Nanobody recognition of a DUF4426 protein

A surface that mixes oily and polar groups poses a chemical problem: a partner gains by covering the first, but must replace the hydrogen bonds to water that it strips from the second. The DUF4426 domain-containing protein from Marinobacterium presents such a site, with aromatic, aliphatic, amide and acidic side chains spread over strands, loops and helical turns.

The target sequence is: MRSLMVLLLTSLFTLSVHAEQKQIERGYEVHYNAFNSSFVTPEVAAANSILRSKVRALVNVAVFKLEQNGDKTAVRANIKGEASNLLQQIQTIEFKPIIEGDAIYYIGGFRFSEEERMTIELEVTPDPNQAPIKVSFNQTFYTE

The starting nanobody is: EVQLVESGGGLVQAGGSLRLSCVASGITVSGRLMAWYRQPPGNERDWVATIGSKTPKYADSVKGRFTVSRDNAKNTLYLQMNSLEPEDTATYYCWDFFNGIWGQGTLVTVSS

Predicted complex (target, then binder):
């Protein structure tokens, strides 16, 4: 029974990767995600001026204001981002908004090499009178 | 938190029809940029259709035969597949652009 509980705890630890997809700070919930740009359909990419390639990743950010009743409202934000590799080579991520109905997405891109571990650092400013919300995460990218 | 569950696949004769469903949780499908992909046996995933705030778009191979839609009340994305051909045999996946996630897939087999 103790051996099973230890194995379950290790499995649960590896399954908690999902917790790296959002950060709550000062009444805002910042959702972030990164994936290979080749997963975007050609039509969506063309409509939104997204460059697709097997060696280009996309970073998605959505920002919500937390309401007193527990609801969330999508809000605009200024977003600055950088992607760096283990050799400390830095790329600036230029974000553009995509507005789809009530959803407000910010998408930017960077290039990567096969199996490259990247550190993505974001500064998210939903209120220009407050300090940025800082987000940092790591991800390994594959050409497919 | 976010989950997509496809269903409605099965065995169908050429010329037949099927409707696939993708039930979403942890997100709201309304106005959301979503897509259908398919993976034929032994092949890579191919784009099928995309739906967002604009007119849905389709791959040339399915245009006129497939229709993507959504039911906001049921938080569900649909793929209506008509005039099915053996070449449509594949596992069909629902995809959410923002999270870059896929469902588990639903198998469609089209026989002669």
């Amino acid at each position: 029974m103790r051996s099973l509980m230890v194995l379950l705890l290790t499995s649960l630890f590896t399954l908690s990767v999902h917790a790296e997809q959002k950060q709550i700070e000062r009444g805002y919930e910042v959702h972030y995600n990164a994936f290979n740009s080749s997963f975007v359909t050609p039509e969506v990419a063309a409509a939104n001026s997204i460059l697709r390639s097997k060696v280009r990743a996309l970073v998605n950010v959505a920002v919500f204001k937390l309401e007193q009743n527990g609801d969330k409202t999508a809000v605009r934000a200024n977003i600055k981002g950088e992607a760096s590799n283990l050799l400390q080579q830095i790329q600036t991520i230029e974000f553009k908004p995509i507005i789809e109905g009530d959803a407000i997405y910010y998408i930017g891109g960077f290039r990567f090499s096969e199996e490259e571990r990247m550190t993505i650092e974001l500064e998210v400013t939903p209120d220009p009178n407050q300090a940025p919300i800082k987000v940092s995460f790591n991800q390994t990218f594959y050409t497919e | 938190e976010v989950q997509l569950v496809e269903s409605g696949g099965g065995l169908v004769q050429a010329g037949g029809s099927l409707r696939l469903s993708c039930v979403a949780s942890g997100i709201t499908v309304s106005g959301r940029l979503m897509a259908w992909y398919r993976q034929p046996p032994g092949n890579e995933r191919d784009w099928v259709a995309t739906i967002g705030s604009k007119t849905p778009k389709y791959a040339d191979s399915v245009k006129g035969r497939f229709t993507v839609s959504r039911d906001n009340a049921k938080n569900t994305l649909y793929l209506q597949m008509n005039s099915l051909e053996p070449e449509d045999t594949a596992t069909y996946y629902c995809w959410d652009f923002f999270n870059g996630i896929w469902g588990q897939g639903t198998l469609v087999t089209v026989s002669s």

All structures and binding effects here are computed predictions, and experiments might show otherwise. Numbering runs sequentially along each chain, without an antibody scheme. Each step alters the binder, starting from the current lead, the best design so far.

1. Aspartate in place of Ala35, leucine in place of Ser53 and arginine in place of Asn99 alter the binding loops CDR1, CDR2 and CDR3, respectively. The starting nanobody has no reliable placement on the target, so the old contacts are unknown. Predicted binding comes out weaker than for the current lead. The variant is also unplaced, leaving the cause open.

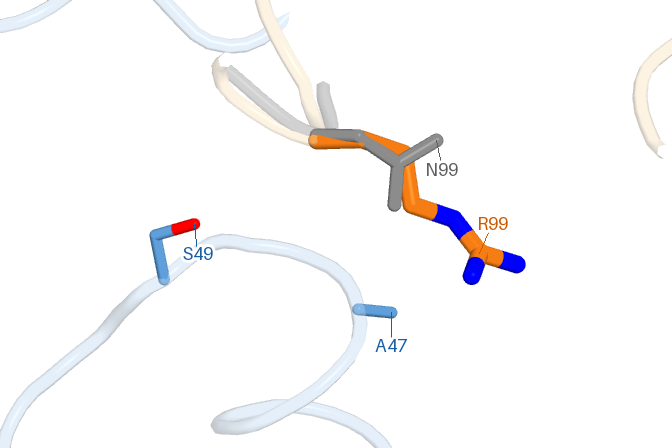
Arginine (new, orange) in place of Asn99 (old, gray) is shown with target Ala47 and Ser49 (blue), the old binder laid onto the new pose. In every panel, a dashed line is a polar contact in that particular model; only those that persist from model to model count as bonds in the text.

2. Glutamate in place of Gly31, histidine in place of Asn99 and aspartate in place of Gly100 again replace residues without assignable partners. The modelled complex seems more loosely bound, and its geometry stays uncertain. Exchanging two glycines for acids may restrict the loops, but no single change can be blamed.

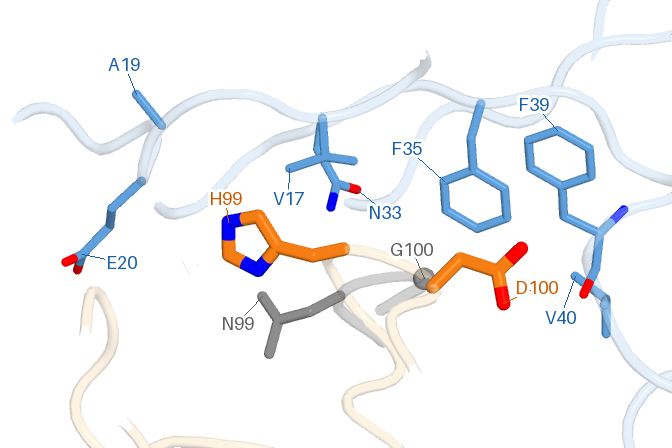
Histidine in place of Asn99 and aspartate in place of Gly100 are shown with target Glu20, Asn33, Phe35 and Phe39.

3. Arginine in place of Leu33 puts a long, charged side chain at a CDR1 position whose contacts are undefined. The change is estimated to diminish binding. No dependable pose emerges, although the result suggests a preference for a nonpolar residue here.

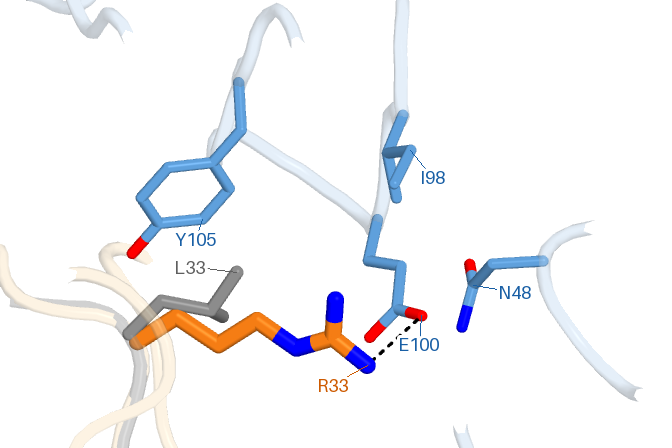
Arginine in place of Leu33 is shown with target Ile98, Glu100 and Tyr105, the old binder laid onto the new pose.

4. Tryptophan in place of Phe97 enlarges a CDR3 aromatic that has no established partners. By prediction, this is probably a neutral change. Placement remains unresolved, and the starting sequence is still the current lead.

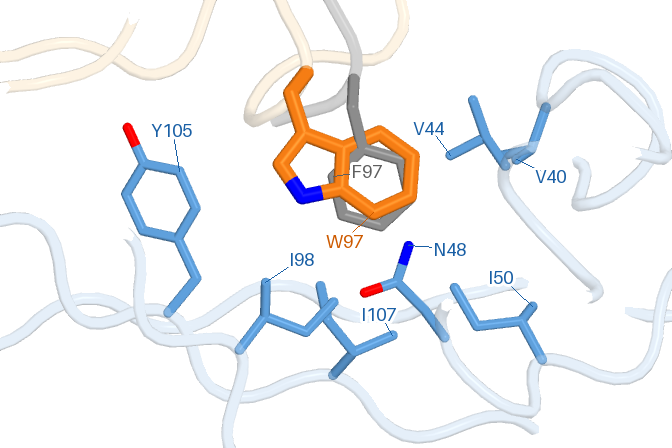
Tryptophan in place of Phe97 is shown with target Val40, Val44, Ile98, Tyr105 and Ile107.

5. This step combines phenylalanine in place of Lys54, serine in place of Phe97 and phenylalanine in place of Gly100, all without known prior contacts. Computed binding is weaker than for the current lead. With three changes and no trustworthy pose, the loss cannot be traced.

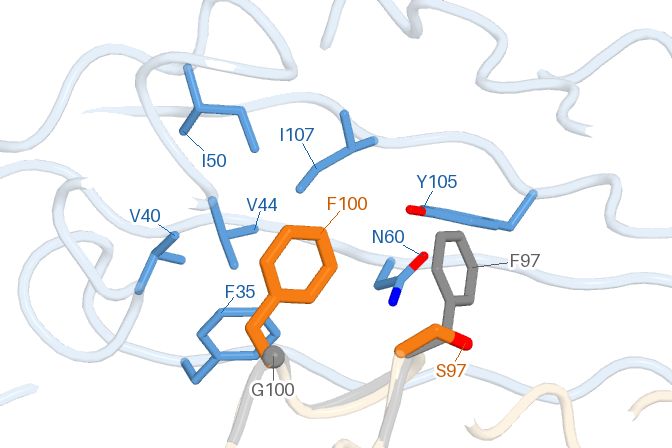
Phenylalanine in place of Gly100 and serine in place of Phe97 are shown with target Phe35, Val40 and Tyr105, the old binder laid onto the new pose.

6. Aspartate in place of Thr28, whose surroundings are likewise uncertain, adds a negative charge to CDR1. The modelled complex seems more tightly bound, and this variant becomes the current lead. A pose can now be assigned, yet Asp28 makes no consistent contact with the target, so direct contacts do not explain the gain.

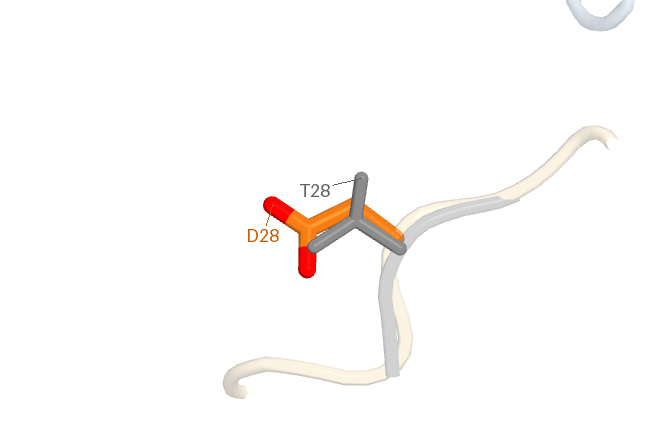
Aspartate in place of Thr28 is shown with the old binder laid onto the new pose and no target residue near enough to draw.

7. Glutamine in place of Arg32 neutralizes a side chain that forms a salt bridge with target Glu20. The change is estimated to diminish binding. The pose becomes uncertain again, suggesting that the charge pair helps to anchor this version of the binder.

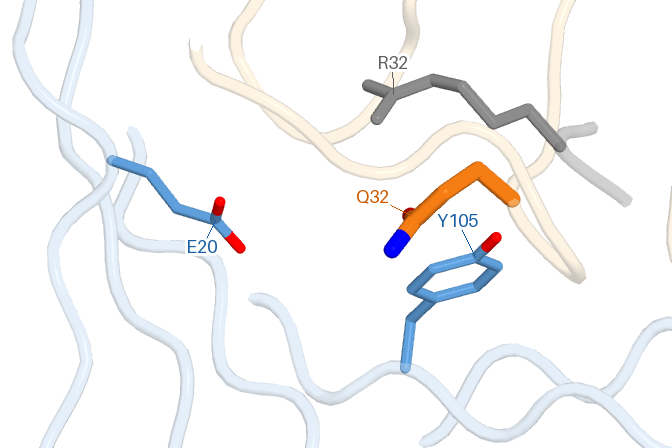
Glutamine in place of Arg32 is shown with target Glu20 and Tyr105.

8. Phenylalanine in place of Gly31 accompanies isoleucine in place of Leu33. Gly31 grazes target Tyr105, while Leu33 rests against target Glu100 and Tyr105, with a backbone hydrogen bond to the latter. The prediction is probably a better binder, and both changes are carried forward. Ile33 preserves the leucine's contacts, and Phe31 reaches target Phe64, Lys72 and Asp102. Elsewhere, Asp28 gains a salt bridge to target Lys72, Arg32 a hydrogen bond to target His31, and Trp95 contact with target Val40. The broader interface plausibly helps, though neither change is tested alone.

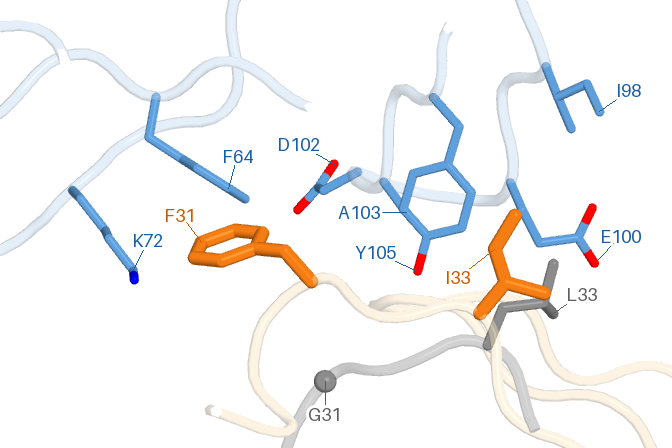
Isoleucine in place of Leu33 and phenylalanine in place of Gly31 are shown with target Phe64, Lys72, Glu100, Asp102 and Tyr105.

9. Tyrosine in place of Lys57 replaces a CDR2 residue that forms a salt bridge with target Glu100. Predicted binding comes out about equal to that of the current lead, which is retained. Tyr57 hydrogen-bonds to the same glutamate, so one polar interaction apparently substitutes for another.

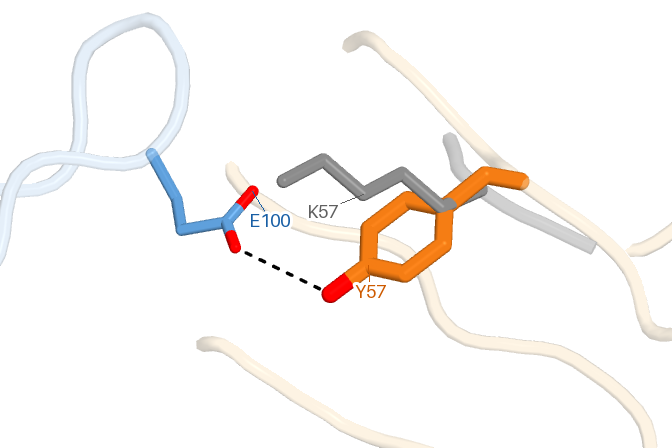
Tyrosine in place of Lys57 is shown with target Glu100.

10. Arginine in place of Gly26 adds a side chain where the binder only brushes target Glu20. The modelled complex seems just as tightly bound, and glycine stays. Arg26 lies against target Val17 and Ala19, while binder Trp47 loses contact with target Glu43; the gain and loss may cancel.

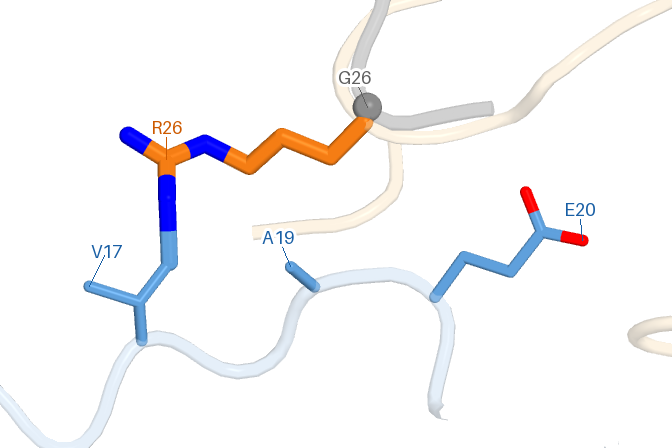
Arginine in place of Gly26 is shown with target Val17, Ala19 and Glu20.

11. Phenylalanine in place of Ser53 replaces a small CDR2 residue that touches target Asp102 and hydrogen-bonds to its backbone. Estimated binding falls, so serine is kept. The ring covers target Gly101, Asp102 and Ala103 but makes no hydrogen bond. This polar stretch probably suits a hydroxyl better than nonpolar bulk, consistent with the leucine-containing variant of step 1.

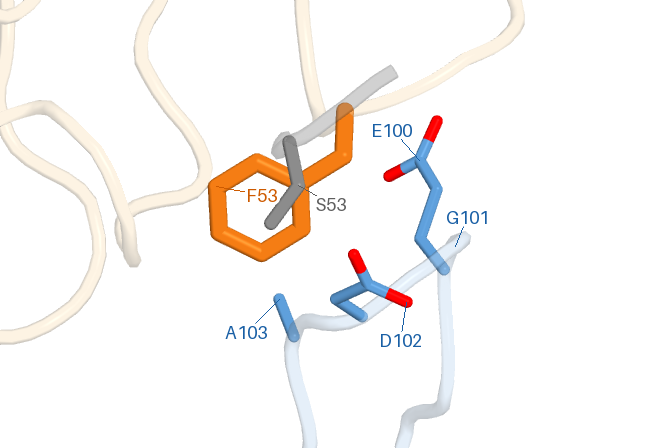
Phenylalanine in place of Ser53 is shown with target Glu100, Gly101, Asp102 and Ala103.

12. Serine in place of Asn99 shortens a CDR3 residue that hydrogen-bonds to target Asn33. The change is predicted to be roughly neutral and is not retained. Ser99 only skims target Asn33 and Phe35, and binder Arg32 loses its hydrogen bond to target His31. Both lost bonds seem to contribute little, perhaps because water can replace them.

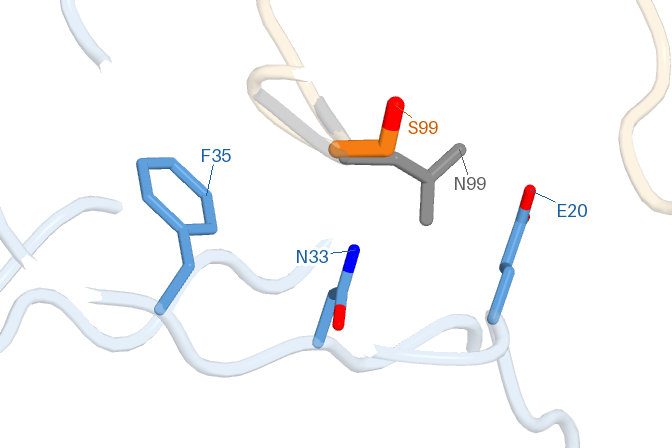
Serine in place of Asn99 is shown with target Glu20, Asn33 and Phe35.

13. Glutamine in place of Arg32 is combined with leucine in place of Phe98 and tyrosine in place of Asn99. Arg32 engages target Glu20, His31 and Tyr105; Phe98 spans target His31 to Asn33, Asn60 to Ala62, and Tyr105; Asn99 bonds to target Asn33. Predicted binding comes out stronger than for the current lead, and all three changes are kept. Gln32 hydrogen-bonds to target Tyr105. Leu98 covers less, touching target His31, Ala62 and Tyr105, but keeps the backbone bond to target Asn60. Tyr99 lies across target Gln21, His31, Tyr32 and Asn33, hydrogen-bonding to that histidine and, through backbone, to that asparagine. Phe97 gains a backbone bond to target Asn60, binder Trp102 shifts from target Thr41 to Phe39, and Asp28 loses its salt bridge. Since glutamine alone is unfavorable in step 7, the remodelled CDR3 probably compensates for the missing arginine.

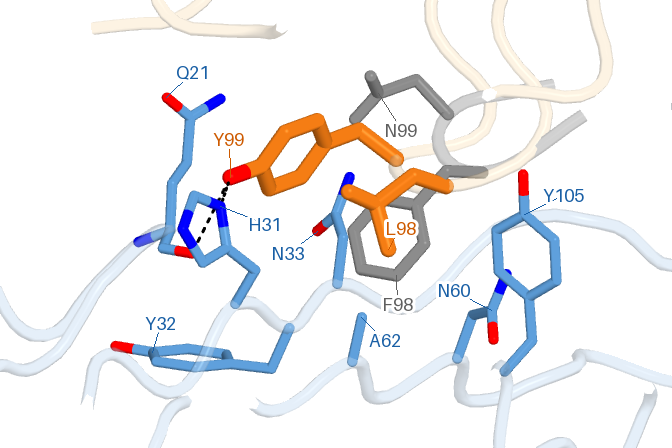
Leucine in place of Phe98 and tyrosine in place of Asn99 are shown with target Gln21, His31, Tyr32, Asn33, Asn60 and Tyr105.

14. Serine in place of Phe31 removes a ring that by now rests only on target Asp102. The computed result is probably a better binder, and it becomes the current lead. Ser31 makes glancing contact with target Ala103 and Tyr105, and Leu98 loses contact with target Ala62. These contacts do not explain the gain; possibly a small polar group is easier to accommodate beside the aspartate.

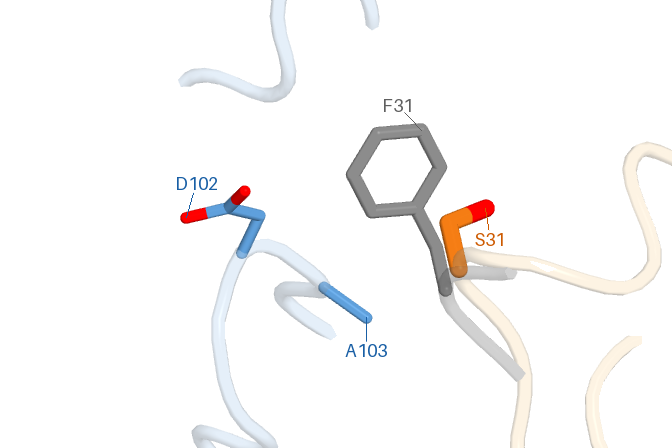
Serine in place of Phe31 is shown with target Asp102 and Ala103.

15. Leucine in place of Gly100 adds bulk where CDR3 lightly touches target Phe35 and Phe39. The modelled complex seems far more loosely bound, and glycine stays. The variant has no reliable pose. The loop may need glycine's small size or backbone freedom, which also fits the losses with aspartate and phenylalanine here, though those accompany other changes.

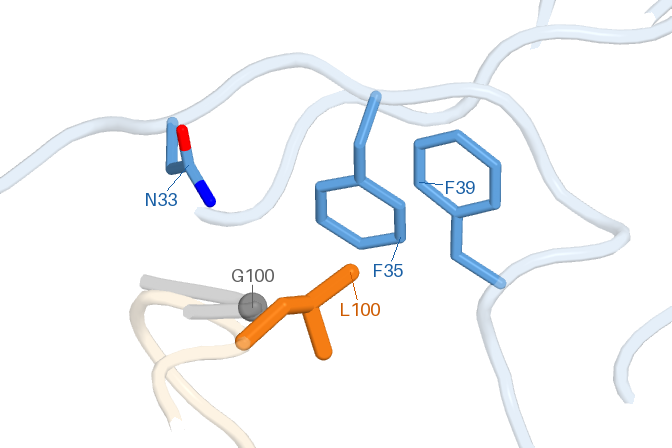
Leucine in place of Gly100 is shown with target Asn33, Phe35 and Phe39.

The best design is that of step 14, carrying Asp28, Ser31, Gln32, Ile33, Leu98 and Tyr99. It is predicted to bind far better than the starting nanobody, with a confidently modelled interface.

Its sequence is: EVQLVESGGGLVQAGGSLRLSCVASGIDVSSQIMAWYRQPPGNERDWVATIGSKTPKYADSVKGRFTVSRDNAKNTLYLQMNSLEPEDTATYYCWDFLYGIWGQGTLVTVSS

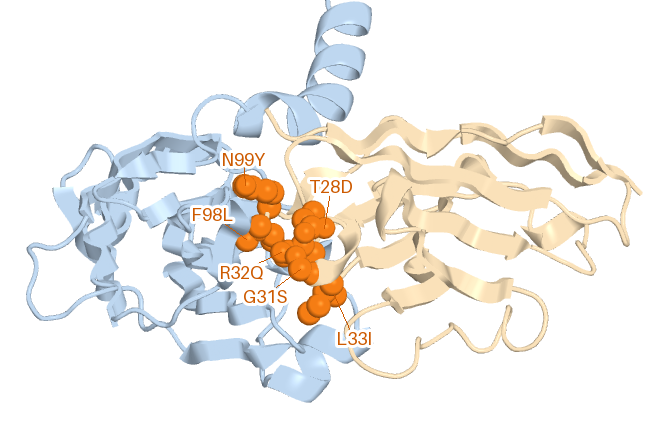
The final complex is shown with the target pale blue, the binder pale orange and the side chains that differ from the start as orange spheres.

The predictions favor a nonpolar CDR3 secured by backbone hydrogen bonds to target Asn33 and Asn60. Binder Phe97 lies against target Val40, Val44, Ile98, Tyr105 and Ile107, while Trp95 and framework residues Tyr37, Trp47 and Trp102 cover target Phe39 to Pro42. Leucine at binder position 98 and tyrosine at 99 are favored together, the tyrosine offering both a ring and a hydrogen bond to target His31.

Around this core, the predictions favor an aliphatic binder residue at 33 against target Tyr105, and small polar residues at 31 and 53. Aspartate is favored at 28 for reasons that remain unclear, while 57 accepts lysine or tyrosine. They disfavor arginine at 33, a bulky nonpolar group at 53, removal of Arg32 without the accompanying CDR3 changes and, most strongly, bulk in place of the binder's Gly100.